# A nanobody at the loops and helices of MobB

A phenylalanine offered its ring from a loop of Alkalihalobacillus MobB, a molybdopterin-guanine dinucleotide biosynthesis protein. It shared the binding site with a helical stretch in which acidic and nonpolar side chains lay close together.

Target sequence: MDNGLNTWQISGFSNRGKTTLIEGILRKSKKRGLSIATIKHHGHGKKLAALDTGKDSWKHRQAGAVGSAVLAAETLQIQISKPTEWQLEDLLPLYEQADLDVILLEGYKNKTYPKLVLLKEEADLVLLSELTNIQAVVVWEKNLSGQIEDKPVFFINDVDEISEWLFKQWGV

Starting nanobody: QVQLVESGGGLVQAGGSLRLSCAASGSDIKDYPLGWYRQAPGKQRELVAAISTKSNTAYADSVKGRFTLSRDNAKNTVYLQMNSLKPEDTAVYYCNVLDDYQYWGQGTQVTVSS

Co-folded model of the target and the binder:
């Protein structure tokens, strides 16, 4: 159950403002003293760019290591590959070590965590029938808000209001 | 690893009809929510029609009542029936899964003449 750790999704189609909204929520949460980590689903067919190109850890992987980790004071960097797909739940035990208040997931539409759903265009409304456990909807335009029933509706630019609502849902 | 191929575009007079097809391979199309997008010259790509895994549909205002999505699971194909076509519907049309990532094929050109 939710013994003080909340895992929530920010979901929506590409280019609907997910990253920008998450950044705003994170800035507000930091001012409140919350410890939050994020997980993002990287799209199929794209390789991750290595952040450590040219460093010793990168050289280890180029030489054949399937993974490398660097521990530097309070910071942990890991890159690791396996023959099968990594699952979101494979990462959660590691994040439990970080004494977090919240985990925010960008995307992962098929997961059933509580979520905000971002809608920009009329056809985006299909997500309301596709996704589960929708707690609120964030819209770009007023004309979409009238088509949403039985859920709170926020505008994309109202980051303060969205964040305060989330803090109440998280019990913080 | 689902592969999607668009077809059915062409040149048509205003008021005419076309049916676009989105054929899937590598996975069952019924397991994916799907959308038709279009991109006119000099414009951003927009989602015009979408179908959920539960067969619910939604449409952009500009095409409501004129475009109809349907799914044929036996043929592993989604269709976009486009009626009462207008010159403003001229675009390259793309089919894609509705998830957190998107990659785009070549699309199918629809040209509506006056």
């Amino acid at each position: 159950m939710d013994n003080g750790l909340n895992t929530w999704q920010i979901s929506g189609f590409s280019n609907r403002g997910k990253t920008t909204l998450i950044e705003g929520i994170l800035r507000k949460s930091k001012k409140r003293g919350l410890s939050i980590a994020t997980i993002k689903h990287h799209g199929h067919g794209k390789k991750l760019a290595a952040l450590d190109t040219g460093k010793d850890s990168w050289k280890h992987r180029q030489a054949g290591a399937v993974g490398s980790a660097v521990l530097a004071a309070e910071t942990l960097q890991i890159q690791i590959s396996k023959p099968t797909e990594w699952q979101l739940e494979d990462l959660l035990p590691l994040y439990e070590q970080a004494d977090l208040d919240v985990i925010l997931l960008e995307g992962y539409k098929n997961k059933t965590y509580p979520k905000l759903v971002l809608l920009k265009e009329e056809a985006d409304l299909v997500l309301l029938s596709e996704l589960t456990n929708i707690q609120a909807v964030v819209v770009w335009e007023k004309n979409l808000s009238g088509q949403i029933e039985d859920k709170p509706v926020f505008f994309i630019n109202d980051v303060d209001e969205i964040s305060e609502w989330l803090f109440k849902q998280w019990g913080v | 690893q689902v592969q999607l191929v668009e077809s059915g575009g062409g040149l048509v007079q205003a008021g005419g009809s076309l049916r676009l097809s989105c054929a899937a391979s590598g996975s069952d199309i019924k397991d994916y929510p799907l959308g038709w997008y279009r991109q006119a010259p000099g414009k951003q790509r927009e989602l015009v029609a979408a179908i959920s895994t539960k067969s619910n549909t939604a449409y952009a205002d500009s095409v409501k009542g004129r475009f109809t999505l349907s799914r044929d699971n036996a043929k592993n194909t989604v269709y976009l029936q486009m009626n009462s076509l207008k010159p403003e519907d001229t675009a390259v049309y793309y089919c894609n899964v509705l998830d957190d990532y998107q990659y785009w094929g070549q699309g199918t050109q629809v040209t509506v003449s006056s």

All structures and outcomes here were computed from predicted interfaces, not measured. Residues are numbered sequentially along each chain, without an antibody convention.

At the start, the nanobody's framework L47 and CDR3 L98 rested on that phenylalanine, target F13, while CDR2 covered the target's helical stretch from A123 to E130. Each trial altered the working design, the best nanobody so far, and its changes were carried forward only if the prediction improved.

## CDR2 and the CDR3 loop

Trial 1 changed I to Y at position 51 in CDR2, and computed binding went down. The isoleucine had only grazed target V126, and the tyrosine variant could not be placed reliably. So faint a contact did not explain the loss.

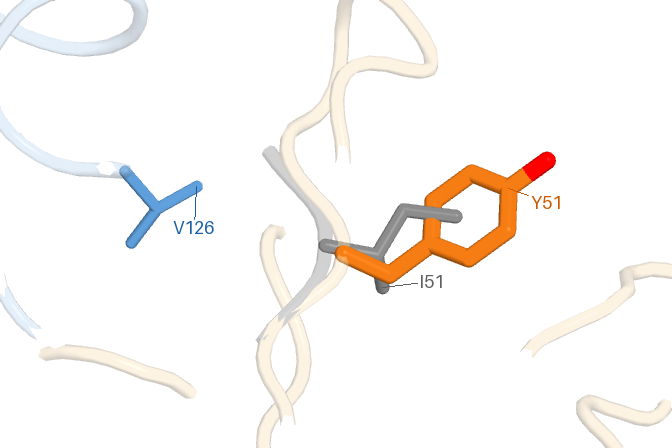
I to Y at position 51, with the old side chain in gray, the new one in orange and target V126 in blue. Only one of the repeated predictions is pictured each time, with dashes for its possible hydrogen bonds; the description keeps to bonds found in a majority of the models.

Trial 2 combined I to T at position 51 with Y to F at position 101 in CDR3. The nanobody became far less likely to bind, by the model, and had no dependable pose. Y101 had lain against target H44, and phenylalanine kept its ring without the hydroxyl. Threonine made position 51 smaller and more polar, so either change could have been responsible.

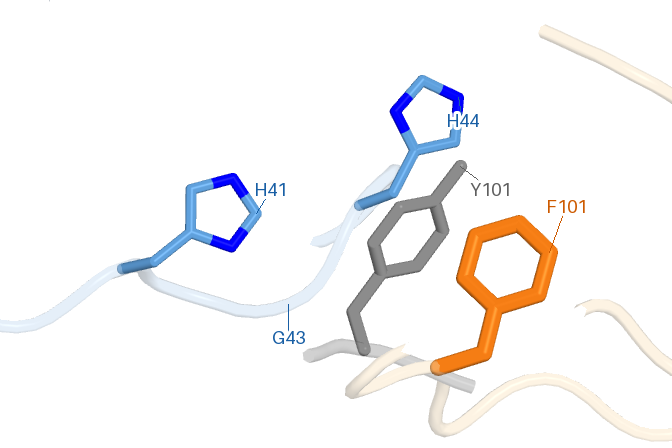
Y to F at position 101, with target H41, G43 and H44.

In trial 3, D to G at position 100 in CDR3 raised computed binding. The aspartate's salt bridge to target K109 gave way to a hydrogen bond from the glycine backbone to target S14. The pose shifted: binder P33 moved from target E130 to F13, binder L47 moved from target F13 to E121, and binder A50 met target A123. Framework E46 also left the like charge of target E121.

Glycine's flexibility may have eased this rearrangement. The variant became the working design, and in it the neighboring D99 paired with target K109.

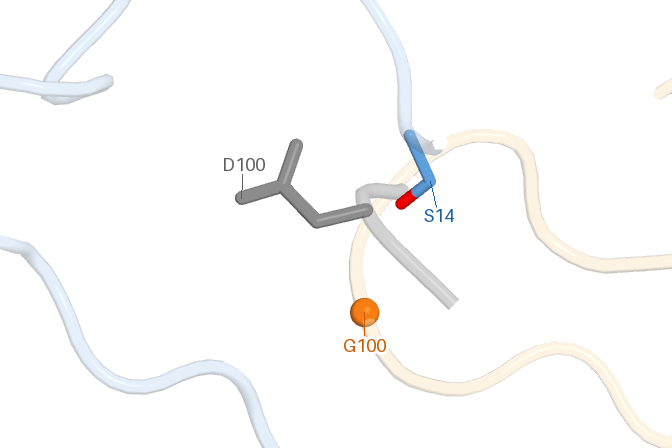
D to G at position 100 beside target S14, with the old binder laid onto the new pose.

Trial 4 made two changes, T to N at position 57 and L to Y at position 98, and computed binding fell steeply. T57 in CDR2 had merely brushed target V126, whereas L98 had pressed against target F13 and hydrogen-bonded through its backbone to target S14. No trustworthy pose emerged. A larger ring may have disturbed that fit, though it was not tested alone.

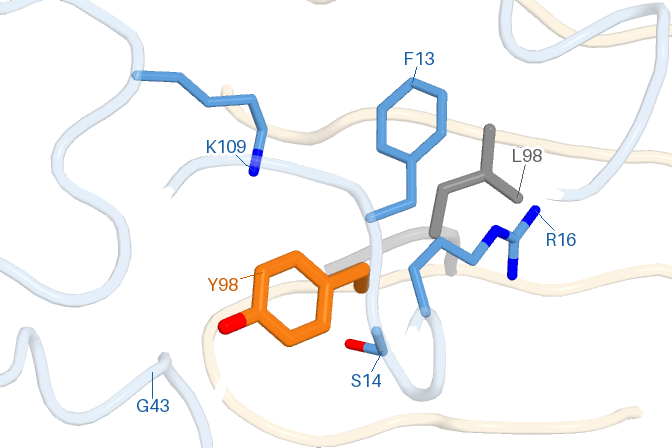
L to Y at position 98, overlaid on the earlier pose near target F13, S14 and R16.

With N to L at position 56 and T to D at position 57, trial 5 was much less likely to bind, by the model. Both CDR2 residues had skimmed the target's helical stretch, N56 near V126, S129 and E130. An added negative charge may have suited this acidic surface poorly, but the variant's placement was too uncertain to tell.

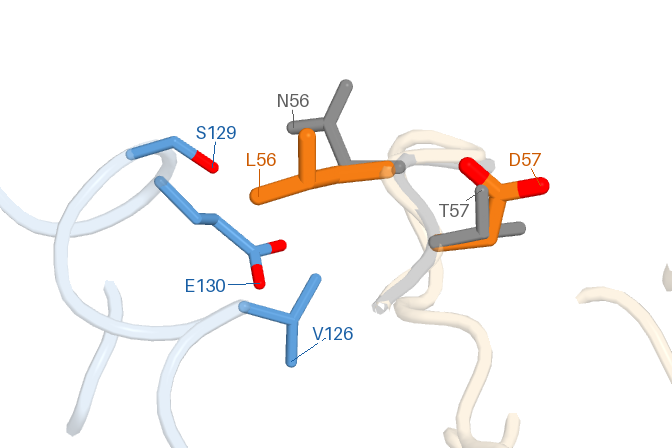
N to L at position 56 and T to D at position 57, on the earlier pose with target V126, S129 and E130.

Trial 6 paired S to T at position 52 with D to N at position 99. Computed binding dropped sharply, and the pose was unresolved. In CDR2, S52 had nestled against target E130 and hydrogen-bonded to it, while D99 had formed the salt bridge to target K109. Threonine added a methyl group at a close polar contact, and asparagine removed the bridge's negative charge. Either could have mattered.

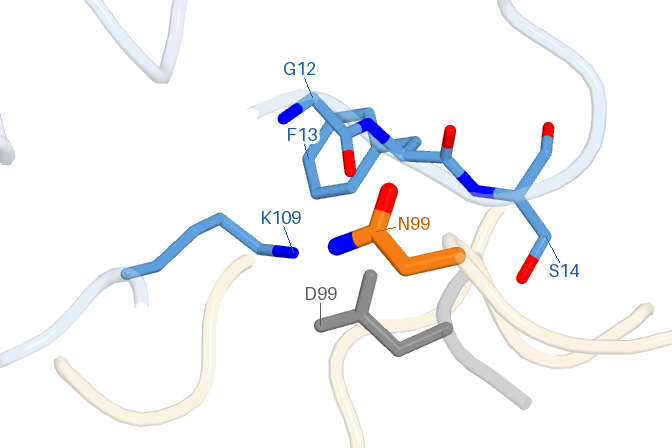
D to N at position 99, placed on the earlier pose with target F13, S14 and K109.

Trial 7, G to L at position 100, sent computed binding far down. Leucine found no lasting partner, and the backbone hydrogen bond to target S14 disappeared. The pose shifted, returning binder P33 from target F13 to E130 and taking binder L47 off target E121. New CDR2 contacts with target V126 and S129 apparently did not compensate.

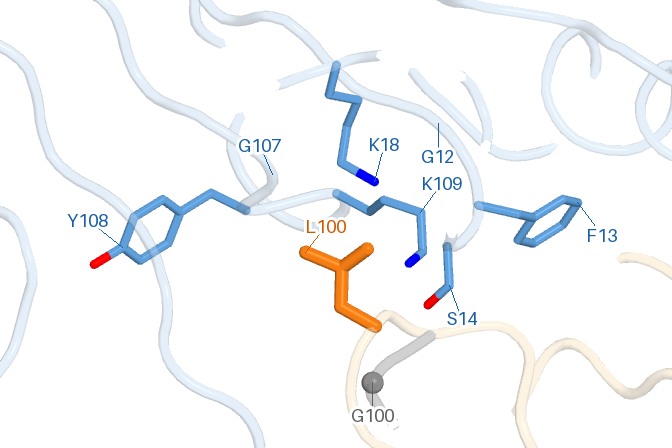
G to L at position 100, with target F13, S14, K18 and K109.

## CDR1 and the surface around target F13 and H44

Trial 8 changed Y to W at position 32, S to A at position 52, N to L at position 56 and L to I at position 98. By the model, the result was far less likely to bind. Y32 in CDR1 had leaned on target H44, and tryptophan enlarged it. Alanine lacked the hydroxyl that had bonded to target E130, and isoleucine reshaped the side chain facing target F13. No reliable pose was found, and these effects could not be separated.

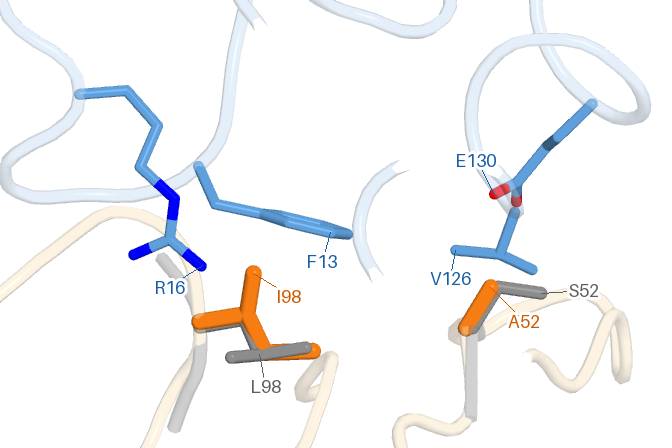
L to I at position 98 and S to A at position 52, on the earlier pose with target F13, R16, V126 and E130.

Trial 9 brought D to Y at position 31, A to Y at position 50, A to K at position 58 and L to V at position 98. Computed binding went down heavily, leaving no clear pose. D31 had hardly reached target H44, but both alanines had sat against target A123. Large replacements may have crowded the helix, while the shorter valine may have covered target F13 less well.

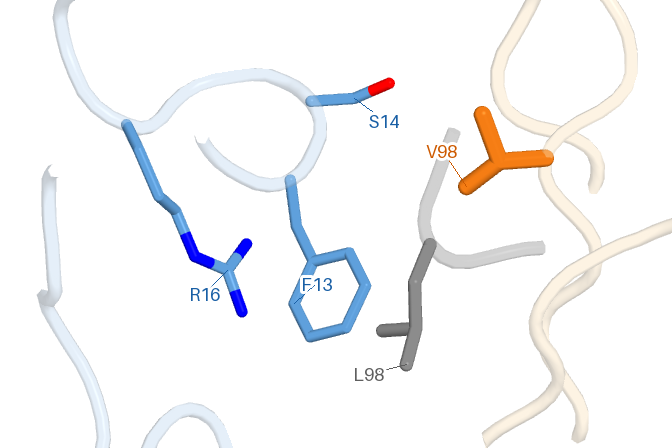
L to V at position 98, overlaid on the earlier pose with target F13, S14 and R16.

In trial 10, P to I at position 33, G to L at position 100, Y to D at position 101 and Q to D at position 102 together lowered computed binding. In a shifted pose, I33 reached beyond proline's partner, target F13, to target L127 and E130. L100 lay against target G43 and H44. D101 exchanged tyrosine's faint touch on target K46 for a hydrogen bond to the backbone of target S14, and D102 traded glutamine's hydrogen bond with target N15 for a salt bridge to target K40.

However, binder E46 again approached the negative target E121, and binder A50 and K54 lost their packing on the helical stretch. Those costs may have outweighed the new contacts.

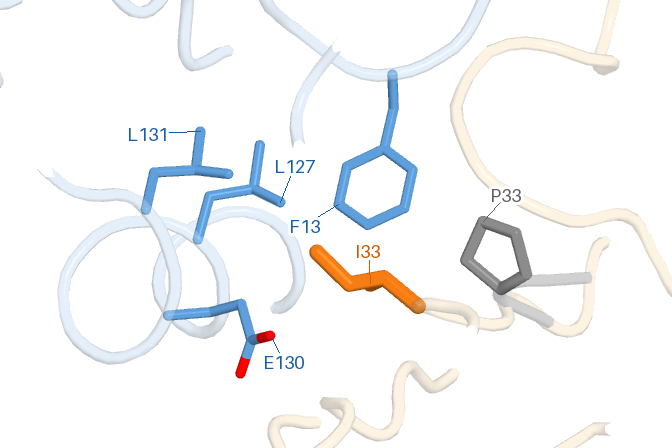
P to I at position 33, with target F13, L127, E130 and L131.

Trial 11 joined Y to I at position 32 with A to N at position 50, making the nanobody much less likely to bind, by the model. The first change removed the ring beside target H44, and the second put a polar amide where a methyl group had met target A123. Both were plausible costs, but there was no firm pose to inspect.

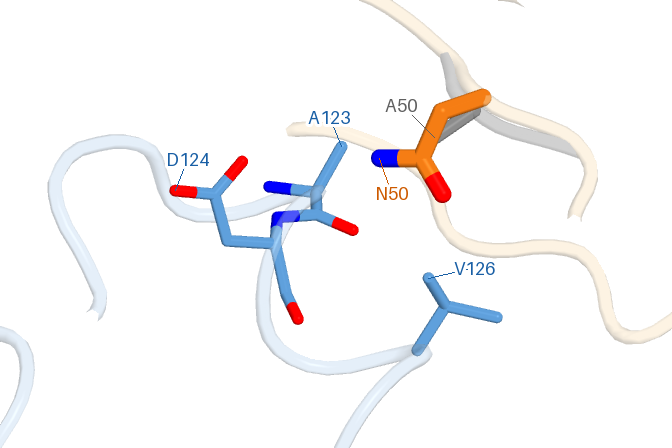
A to N at position 50, set on the earlier pose with target A123, D124 and V126.

Trial 12 changed Y to T at position 32, L to V at position 98, D to S at position 99 and G to Y at position 100. Computed binding fell a long way, and the placement became uncertain. The side chains facing target H44 and F13 shrank, the charge facing target K109 vanished, and the glycine bonded to target S14 was replaced. No one change could be singled out.

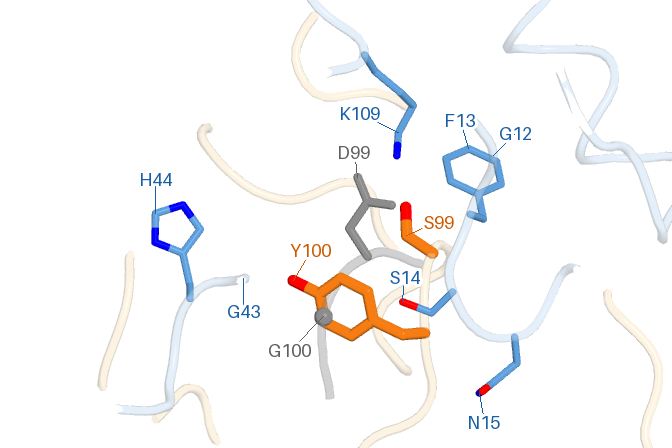
D to S at position 99 and G to Y at position 100, on the earlier pose with target S14, H44 and K109.

Trial 13 comprised D to E at position 31, N to G at position 56, D to H at position 99 and Y to W at position 101. It was far less likely to bind, by the model, with no settled pose. Of the original residues, only D99 had made more than a glancing contact. Losing its salt bridge to target K109 was therefore the simplest inference.

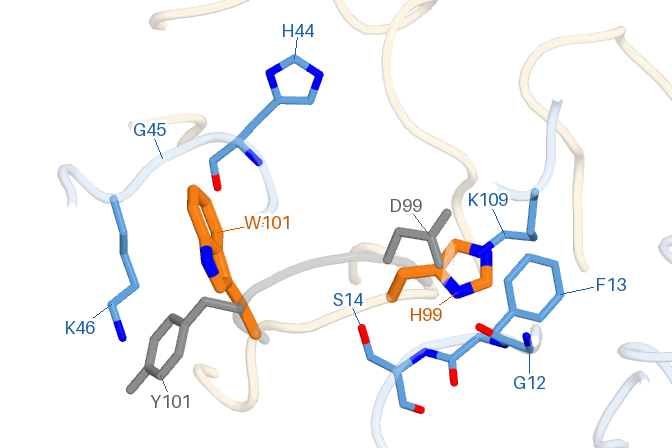
D to H at position 99 and Y to W at position 101, on the earlier pose with target H44, K46 and K109.

Trial 14 introduced Y to E at position 32, S to T at position 52, T to N at position 57 and L to G at position 98. Computed binding declined greatly, and the complex could not be modelled with confidence. Beyond altering the marginal T57, the changes removed the ring on target H44, added bulk beside target E130 and deleted the leucine side chain on target F13.

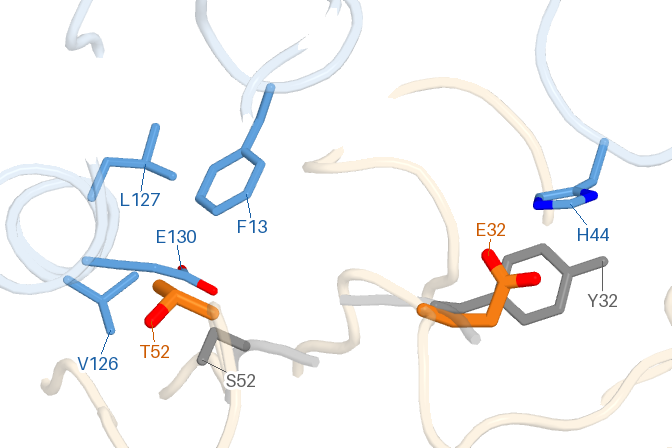
S to T at position 52 and Y to E at position 32, on the earlier pose with target F13, H44 and E130.

## Target S129 and E130, and the loops facing CDR3

Trial 15 changed P to N at position 33, N to H at position 56, G to F at position 100 and Y to Q at position 101. This variant was more likely to bind, by the model. N33 kept the contact with target F13. Where asparagine had only skimmed the helix, H56 rested on target S129 and hydrogen-bonded to its backbone and to target E130.

F100 lay against target H44, while Q101 met target N15 and supplied a backbone hydrogen bond to target S14, as G100 had before. That handover may explain why a large residue at position 100 was tolerated here, although no change was isolated. Binder T53 also gained a hydrogen bond to target E130, and binder Q102 lost one to target N15. All four changes entered the working design.

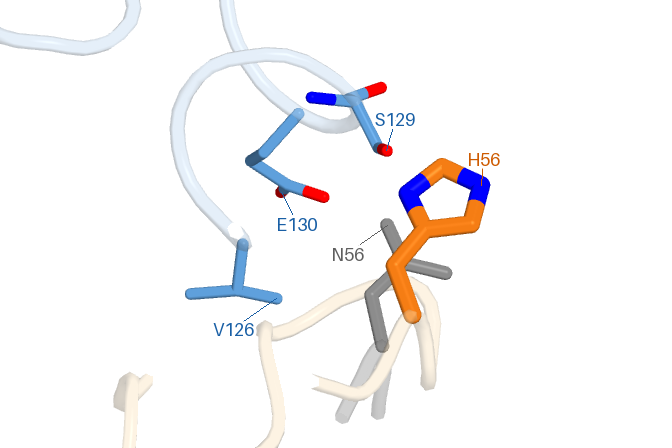
N to H at position 56, with target V126, S129 and E130.

After Y to L at position 59 and L to F at position 98 in trial 16, computed binding went sharply down. Y59 in CDR2 had scarcely met target E122 and A123, while L98 had still engaged target F13 and S14. The variant had no reliable pose. Even a nonpolar ring may have fitted less well than leucine, though position 59 could also have contributed.

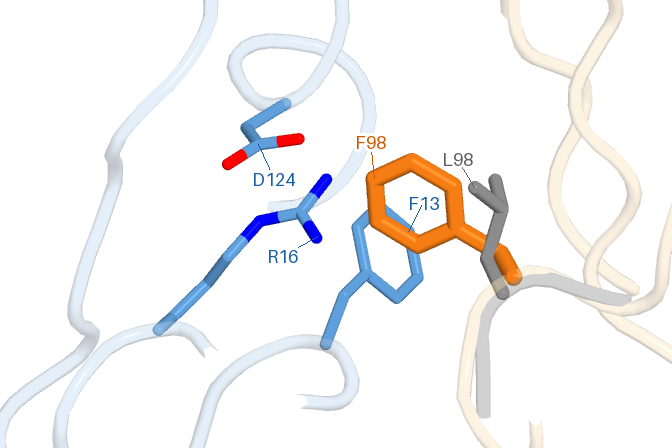
L to F at position 98, laid on the earlier pose with target F13, R16 and D124.

Trial 17 changed only D to L at position 99, and the nanobody was far less likely to bind, by the model. Leucine had a similar branched shape but no charge to pair with target K109, and no convincing pose remained. This change isolated the importance of the aspartate, probably through its salt bridge.

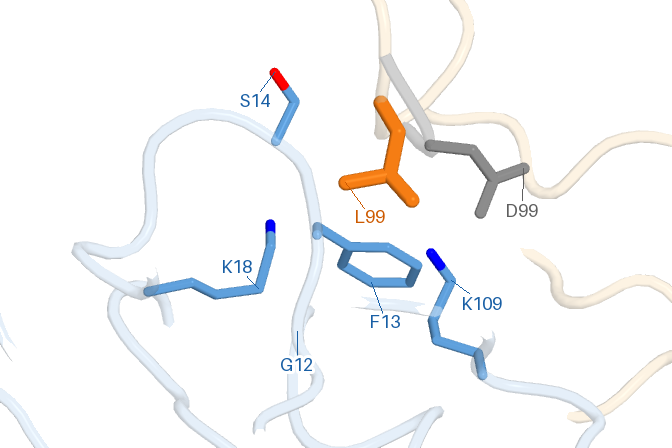
D to L at position 99, on the earlier pose with target F13, S14, K18 and K109.

Trial 18 combined T to I at position 53 with H to F at position 56, both in CDR2, and computed binding went up. The old residues' hydrogen bonds to the helical stretch were lost: I53 only grazed target E130, while F56 lay across target S129 and E130. Binder K54 gained hydrogen bonds with target E130, and binder D99 packed against target K109. Ring packing and these neighboring adjustments may have more than repaid the loss. Both changes were kept.

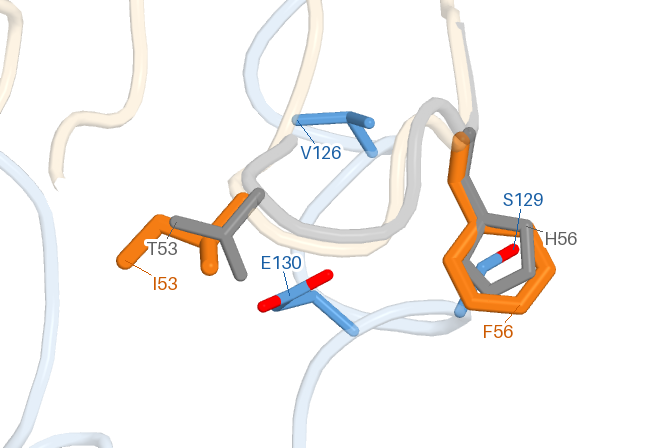
H to F at position 56 and T to I at position 53, with target V126, S129 and E130.

## The whole interface

The design from trial 18 was the best overall and, by the model, far more likely to bind than the starting nanobody. Its new residues were N33, I53, F56, F100 and Q101.

Final sequence: QVQLVESGGGLVQAGGSLRLSCAASGSDIKDYNLGWYRQAPGKQRELVAAISIKSFTAYADSVKGRFTLSRDNAKNTVYLQMNSLKPEDTAVYYCNVLDFQQYWGQGTQVTVSS

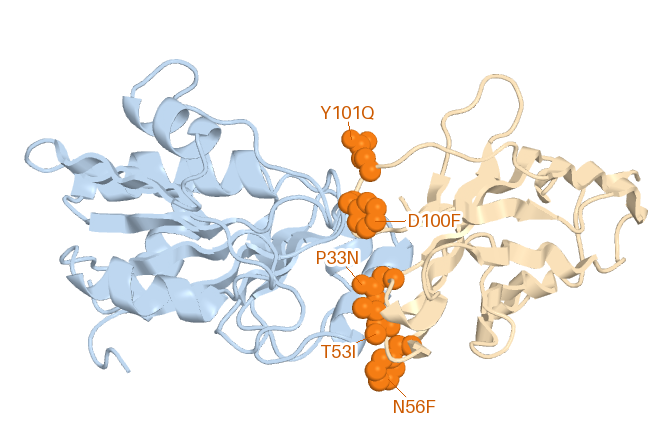
The final complex, with the target in pale blue, the binder in pale orange and the side chains that differ from the start as orange spheres.

At the target's loops, the predictions favored an aspartate at binder position 99 to pair with target K109, and a leucine at position 98 to cover target F13 while its backbone bonded to target S14. Every variant that replaced either fared far worse, though only position 99 was tested alone. Binder N33 on target F13 and binder Q101 on target N15 completed this side. Position 100 depended on its company: glycine helped alone, leucine hurt alone, and phenylalanine arrived in a favorable group but was not among the final contacts.

Along the helical stretch, the predictions favored small alanines at binder positions 50 and 58 against target A123 and V126, with framework L47 on target E121 and A123. Target E130 was met by a small hydroxyl side chain at binder position 52, hydrogen bonds from binder K54 and a ring at position 56. The changes to avoid, on this computed evidence, were removing the charge at position 99 and, less certainly, replacing binder Y32, I51, S52 or L98, enlarging the two alanines, or bringing negative charge toward the target's acidic stretch.